The starting design is a 90-residue helical minibinder that rests its second and third helices against the target, a bacterial DUF3990 domain-containing protein.

Target sequence: MQIFHGSTQIVEHPEVRVSKYNKDFYFGFYCTSIEQQAIRWATRFGEGFVNVHDYKEDPSLNILRFEKMTDEWLDFIVACRQGVKHDYDVTTHQICFSTQNAISSLTFVTAREVHD

Starting design: GVDVAYKDLSHLRSLVEEIKALSSDPSLDELQDKLAALFKLEDDFKYNVAEVEKSASDEERKEIERIIKEFMTILYSEQRKLVKAIEKLQ

On the binder's second helix, Leu35 and Phe39 lie against target Trp73, while Glu42 and Asp43 form salt bridges with target Arg81. On the third, Gln79 and Val83 cover target Leu74, and Arg80 pairs with target Asp71 and Asp75. All structures and binding outcomes here come from computation, and none has been measured.

## Round 1: positions 33, 40 and 46

What do Asp33Leu, Lys40Arg and Lys46Glu do to the second helix? Together they are predicted to be damaging. Lys46 originally hydrogen-bonds to the backbone of target Arg81, while the other two positions contribute little. Glutamate cannot donate that bond, but the variant has no reliable placement on the target, so the cause stays open.

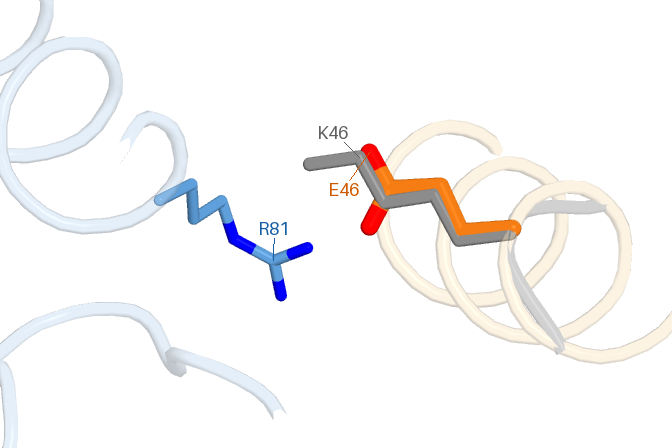
Lys46Glu is overlaid on the earlier complex near target Arg81, with the old side chain gray, the new one orange and the target's residues blue. In every panel, a dashed line is a polar contact in that particular model; the text follows the consensus of the predictions, so the two can differ.

## Round 2: positions 33 and 47

How does the second helix take Asp33Asn and Tyr47Arg? The pair is predicted to be tolerated, with no real change. Asn33 only grazes target Ser98, and Arg47 gives up the tyrosine's faint touch on target Tyr21. Neither position is doing much here, and the starting design stays in place.

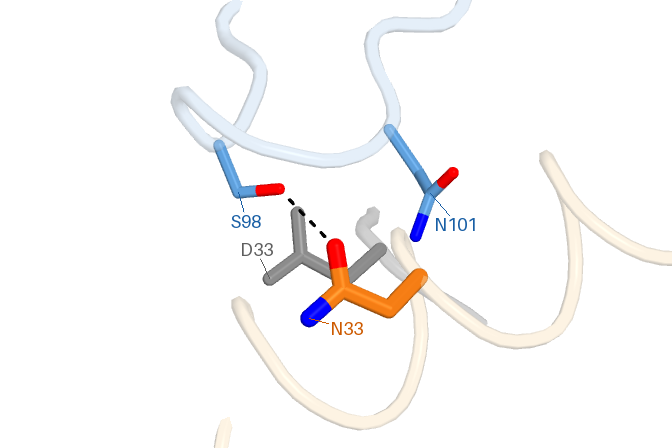
Asp33Asn is shown with target Ser98 and Asn101.

## Round 3: positions 11, 36 and 40

What about His11Arg in the first helix, with Ala36Asp and Lys40Phe in the second? This variant is predicted to bind better and becomes the best design so far.

The binder shifts, and three largely idle positions find partners. Arg11 lies against target Phe45, and Asp36 hydrogen-bonds to target Tyr30. Phe40 settles among target His5, Tyr30, Thr32, Ala38 and Trp41, an aromatic-rich patch that plausibly suits a flat, nonpolar ring better than a charged lysine. For now, the three edits share the credit.

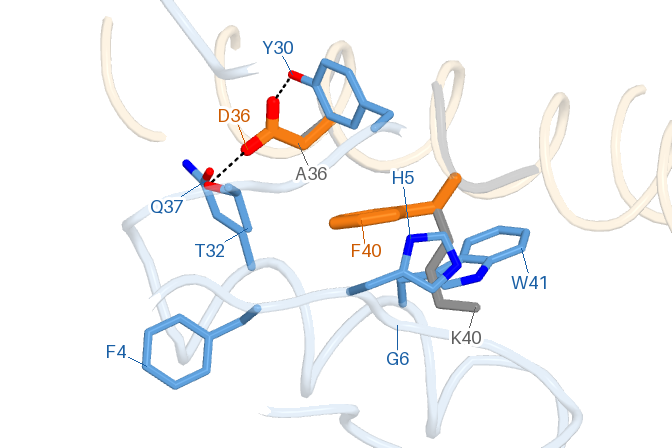
Lys40Phe and Ala36Asp are shown near target His5, Tyr30 and Trp41, with the old binder overlaid on the new complex.

## Round 4: position 40

What happens with Phe40Ala alone? The predicted effect is negative. Alanine's methyl group reaches none of the ring's partners, and the binder's Asp36 and Phe39 also lose touch with target Tyr30. Phe40 therefore seems both to fill its own site and to hold its neighbours in position.

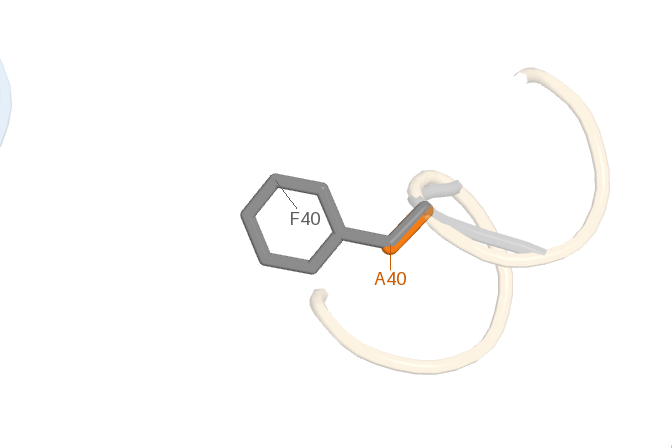
Phe40Ala is shown with the old binder overlaid on the new complex and no target residue close enough to draw.

## Round 5: positions 40 and 87

How does Phe40Tyr fare alongside Glu87Lys in the third helix? The variant is predicted to bind worse. Lys87 replaces an acid that sat near target Asp71 and Glu72, and it gains a salt bridge to target Asp75. But the binder shifts, Tyr40 keeps only target Trp41, and Asp36 loses its bond to target Tyr30. The added hydroxyl may fit the site poorly, though either edit could be responsible.

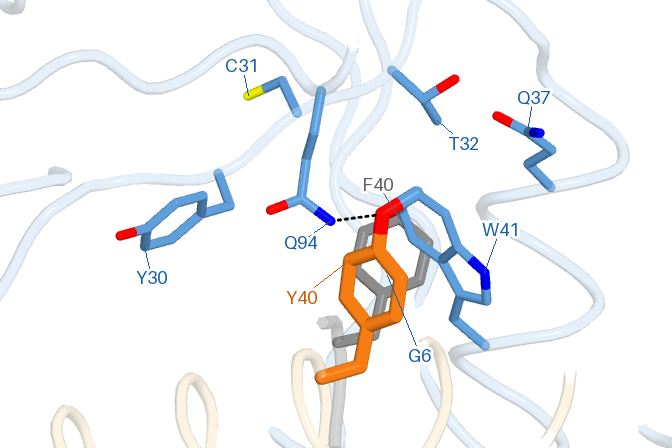
Phe40Tyr is shown with target Tyr30, Thr32 and Trp41.

## Round 6: positions 15, 32 and 35

What follows from Leu15Gly in the first helix, plus Gln32Met and Leu35Phe in the second? The set is predicted to be severely damaging. Beforehand, Leu15 brushes target Arg44, Gln32 meets target Met69 and Leu35 rests on target Trp73. Afterwards, no dependable complex emerges. Glycine may weaken the helix, or phenylalanine may crowd the tryptophan.

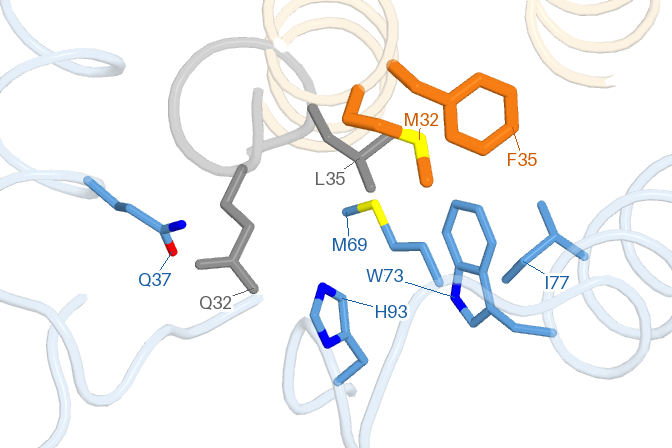
Leu35Phe and Gln32Met are shown near target Met69, Trp73 and Ile77.

## Round 7: positions 46 and 53

What do Lys46Asp and Glu53Leu bring to the second helix? They are predicted to be advantageous, and both are carried forward. Since the shift in round 3, Lys46 has lain against target Tyr26, close to the like charge of target Arg81. Asp46 turns that repulsion into a salt bridge and also contacts target Phe27. Leu53 simply touches target Tyr21, as the glutamate did, so the charge reversal is the likelier source of the gain.

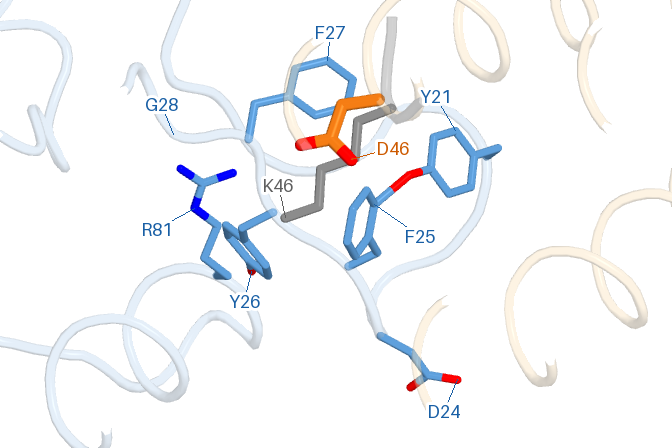
Lys46Asp is shown with target Tyr26, Phe27 and Arg81.

## Round 8: position 44

What is the effect of Asp44Ser, midway along the second helix? It is predicted to be damaging. Asp44 hydrogen-bonds to the backbone of target Thr8, whereas the shorter serine hardly reaches that residue. The binder's Phe40 also loses target His5 and Ala38, and Asp36 loses its bond to target Tyr30, suggesting that Asp44 steadies this stretch of helix.

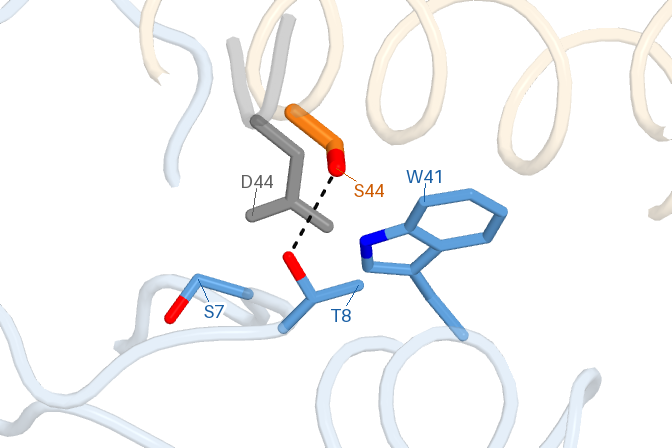
Asp44Ser is shown with target Ser7, Thr8 and Trp41.

## Round 9: position 40

How does Phe40Glu compare? It is predicted to bind far worse. Glu40 leaves the aromatic patch and lies against target Arg40. The binder moves, and its first helix loses contact with target Arg44 and Phe45. Burying a carboxylate where the ring sat would be costly, which may explain the rearrangement.

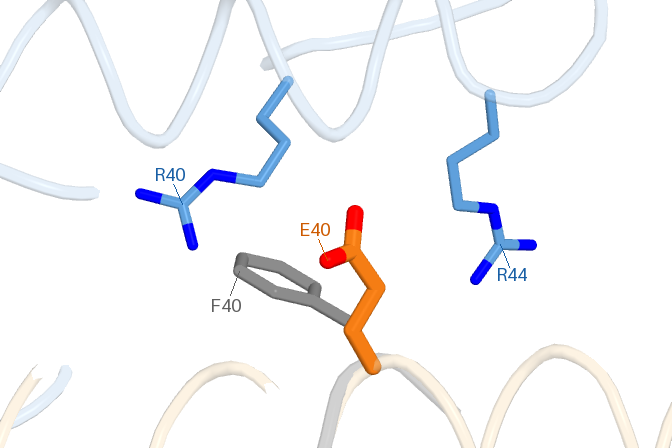
Phe40Glu is shown near target Arg40 and Arg44, with the old binder overlaid on the new complex.

## Round 10: positions 46 and 80

What if Asp46Lys is paired with Arg80Thr in the third helix? The predicted effect is strongly negative, and the binder's placement becomes uncertain. Lysine puts a positive charge back at the position that faces target Arg81, while threonine has neither the length nor the charge to pair with target Asp71 and Asp75. Losing salt bridges on both helices is a plausible cause.

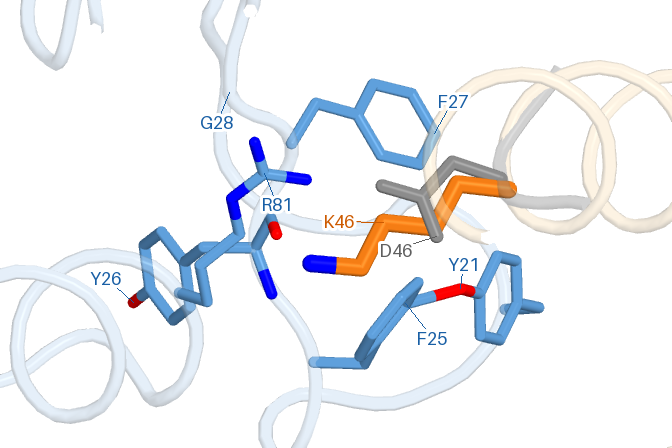
Asp46Lys is overlaid on the earlier complex near target Phe27 and Arg81.

## Round 11: positions 39, 41 and 84

Where do Phe39Gln and Leu41Glu in the second helix, with Lys84Glu in the third, leave the design? It is predicted to bind much worse, with no trustworthy arrangement to inspect. Phe39 had covered target Tyr30, Trp73 and Ile77, Leu41 had rested on target Trp41, and Lys84 had paired with target Asp71. Making nonpolar contacts polar and reversing a paired charge could each hurt.

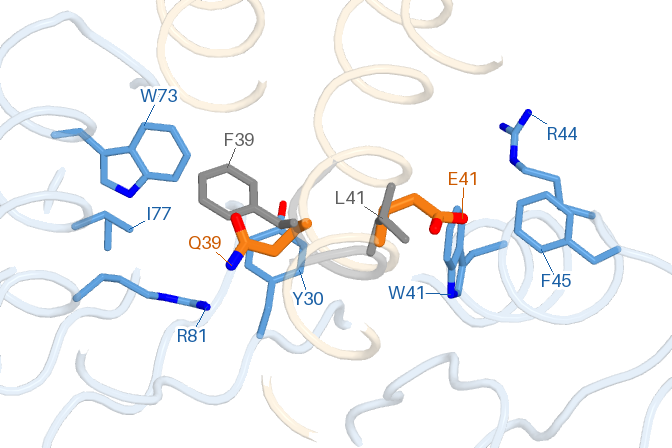
Phe39Gln and Leu41Glu are overlaid on the earlier complex near target Tyr30, Trp41, Trp73 and Ile77.

## Round 12: positions 40 and 46

What do Phe40Ala and Asp46Lys do in combination? They are predicted to be damaging. The binder shifts, and Ala40 only skims target Arg44. Lys46 trades the salt bridge with target Arg81 for a hydrogen bond to its backbone, as in the starting design. Phe40Ala was already unfavorable alone, so the lysine's share is unclear.

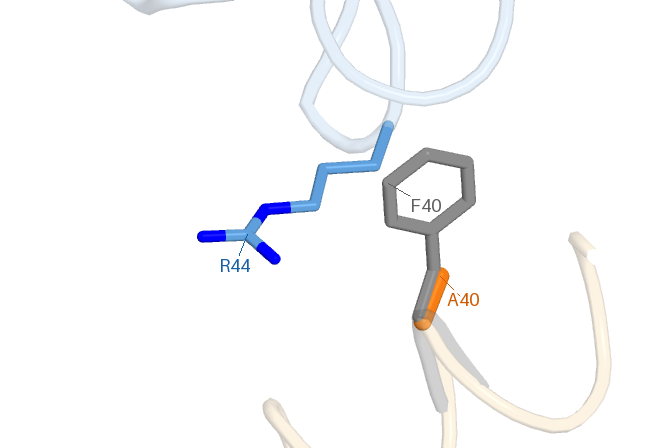
Phe40Ala is shown near target Arg44, with the old binder overlaid on the new complex.

## Round 13: positions 44 and 79

How are Asp44Glu in the second helix and Gln79Asn in the third received? Although chemically conservative, they are predicted to be highly damaging, and no clear binding arrangement remains. A longer acid may overshoot the backbone of target Thr8, while a shorter amide may fall short of target Leu74. The two possibilities cannot be separated here.

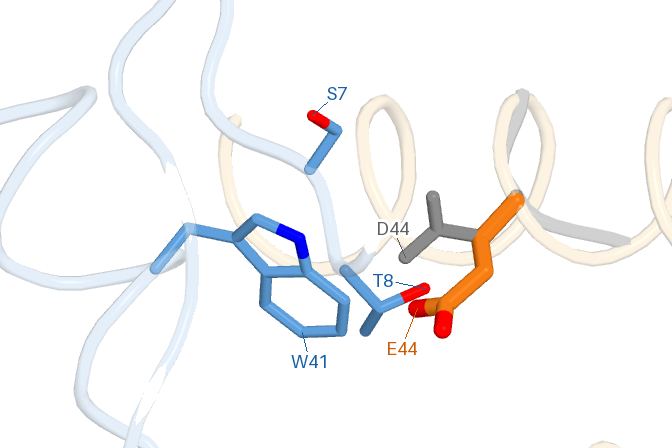
Asp44Glu is overlaid on the earlier complex near target Ser7, Thr8 and Trp41.

## Round 14: positions 18 and 34

What comes of Glu18Tyr in the first helix and Lys34Tyr in the second? The predicted effect is positive, making this the best design so far. Tyr18 gives up a salt bridge with target Arg44 and finds no steady partner. Tyr34 only brushes that arginine, but it removes the like charge that Lys34 held nearby.

Elsewhere, the binder's Leu15, Leu35 and Phe39 gain contacts with target Phe45, Met69 and Leu74, respectively. Less repulsion and closer packing may be the reason, though the tyrosines' own contacts explain little.

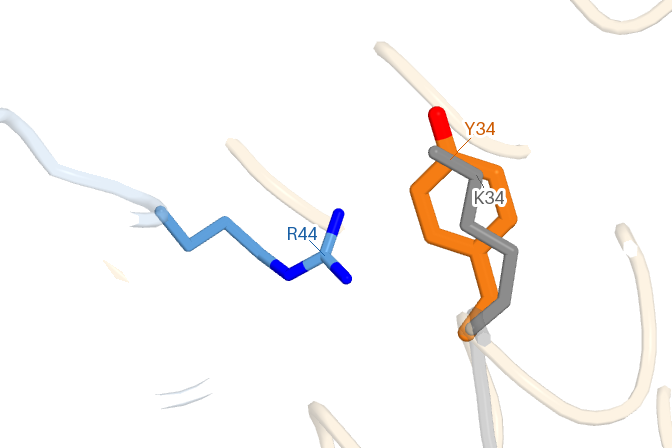
Lys34Tyr is shown with target Arg44.

## Round 15: positions 11 and 79

What about Arg11His in the first helix with Gln79Tyr in the third? The pair is predicted to bind far worse. His11 lacks the arginine's contact with target Phe45, while Tyr79 still touches target Leu74. The binder slides, gaining contacts with target Phe97 as its Leu15 lets go of target Arg44 and Phe45. Either the lost reach at 11 or the added bulk at 79 could drive the move.

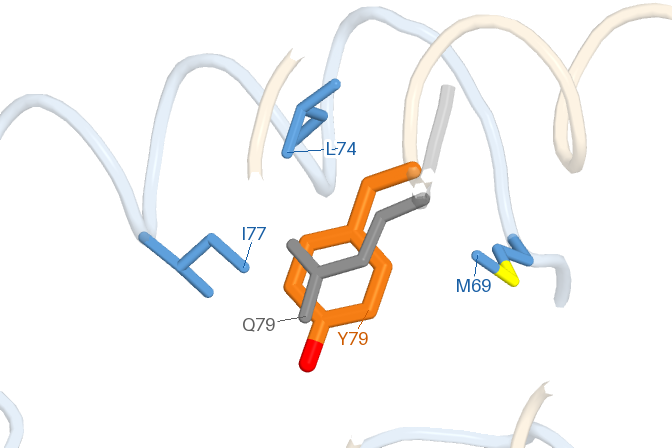
Gln79Tyr is shown near target Met69, Leu74 and Ile77, with the old binder overlaid on the new complex.

## Round 16: positions 50 and 83

What happens when Ala50Val enlarges a side chain in the second helix and Val83Tyr one in the third? The predicted effect is sharply negative, leaving no credible complex. Ala50 had only a glancing contact with target Tyr21, but Val83 nestled among target Thr70, Asp71, Trp73 and Leu74. Crowding by the tyrosine seems likely, though Val50 may contribute.

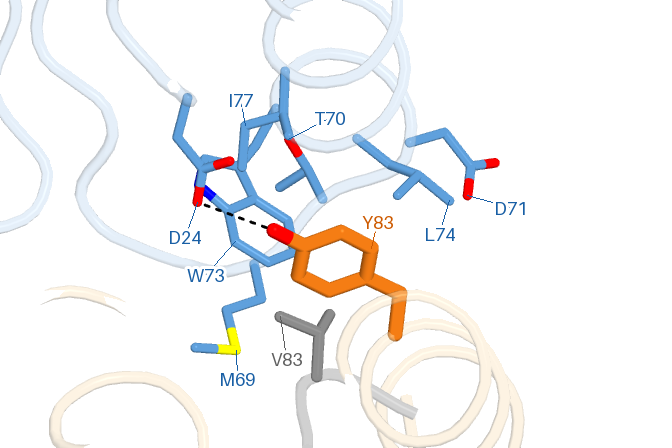
Val83Tyr is shown with target Thr70, Asp71, Trp73 and Leu74.

## Round 17: position 42

Does Glu42His in the second helix make a difference? It is predicted to be tolerated, with binding about the same, and is not carried forward. Histidine stays against target Arg81 but loses the salt bridge. That bridge appears dispensable, perhaps because the binder's Asp46 also pairs with the arginine.

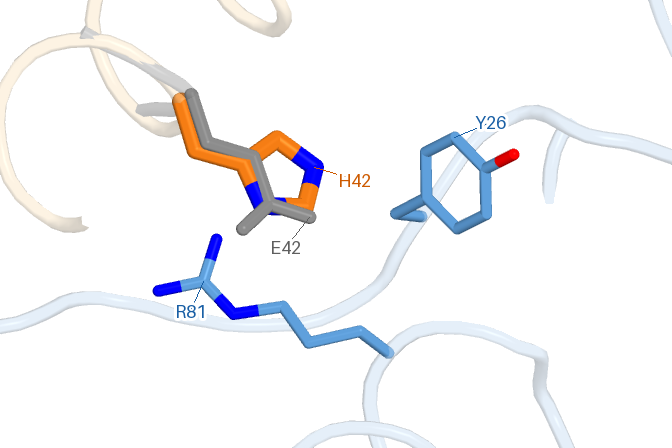
Glu42His is shown with target Tyr26 and Arg81.

## Round 18: positions 36, 37 and 39

How does the second helix respond to Asp36Ser, Ala37Leu and Phe39Ala? The variant is predicted to bind far worse and cannot be placed with any certainty. Asp36 had hydrogen-bonded to target Tyr30 and Gln94, and Phe39 had spanned target Tyr30, Trp73, Leu74 and Ile77. Shrinking both probably strips away much of that grip, while Leu37 adds bulk where alanine met target Arg44.

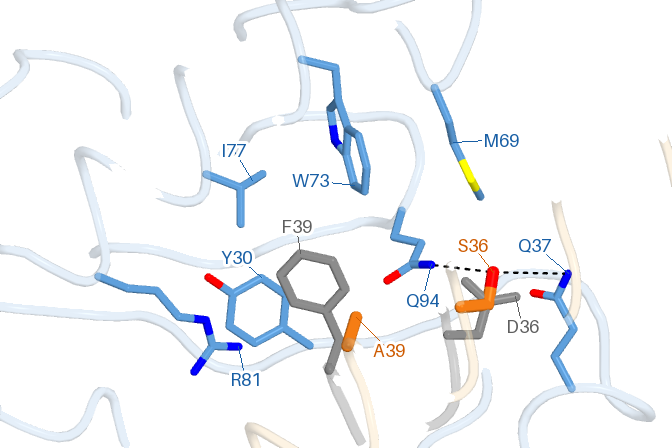
Asp36Ser and Phe39Ala are shown near target Tyr30, Trp73, Ile77 and Gln94.

## Round 19: position 53

What does Leu53Glu, a return to the starting residue, do near the end of the second helix? It is predicted to be advantageous and is kept. Leucine touched only target Tyr21. Glutamate retains that contact, forms a salt bridge with target Arg17, and hydrogen-bonds to target Ser19 and the backbone of target Lys20.

This polar loop seems to suit a carboxylate, which supports the idea that Asp46 drove the gain in round 7. Glu53 lacked these bonds then, so its value may depend on the surrounding edits.

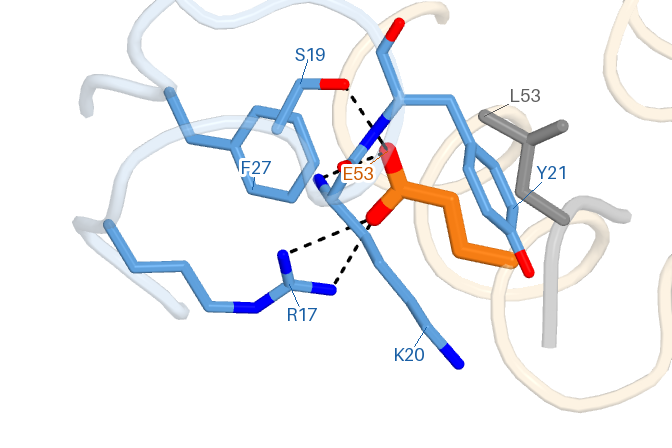
Leu53Glu is shown with target Arg17, Ser19, Lys20 and Tyr21.

## The resulting design

The round 19 variant is the best overall and is predicted to bind far better than the starting design. It carries His11Arg, Glu18Tyr, Lys34Tyr, Ala36Asp, Lys40Phe and Lys46Asp.

Final design: GVDVAYKDLSRLRSLVEYIKALSSDPSLDELQDYLDALFFLEDDFDYNVAEVEKSASDEERKEIERIIKEFMTILYSEQRKLVKAIEKLQ

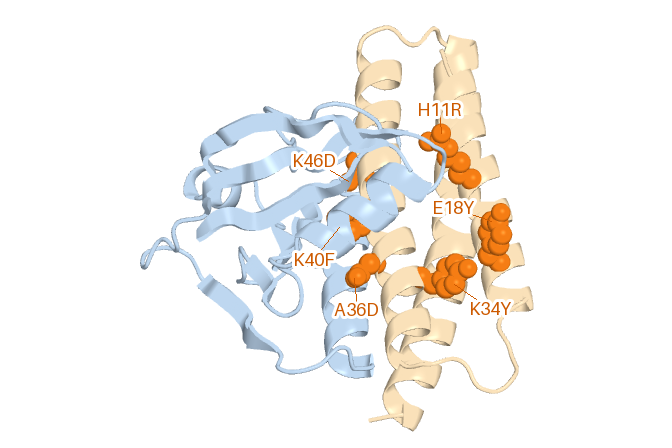
The final complex shows the target in pale blue and the binder in pale orange, with side chains that differ from the start as orange spheres.

## What this target wants

The predictions favor a nonpolar center on the binder's second helix. Phe40, against target His5, Tyr30 and Trp41, has the firmest support, since alanine and glutamate each do worse as single edits. Beside it, Phe39 covers target Tyr30, Trp73 and Ile77, although it was only changed alongside other residues.

Around that center, they favor well-placed acids: Asp44 at the backbone of target Thr8, Glu53 by target Arg17 and Ser19, and, on the evidence of combined edits, Asp36 at target Tyr30 and Asp46 at target Arg81. Position 42 can do without its charge. Combined edits also point to keeping Arg11 against target Phe45, Arg80 and Lys84 near target Asp71, and a compact valine at 83.

The predictions argue against a small or acidic residue at 40, serine at 44 and leucine at 53. More tentatively, they discourage stripping the ring from 39, adding bulk at 79 or 83, and placing positive charges at 34 or 46, beside target Arg44 and Arg81.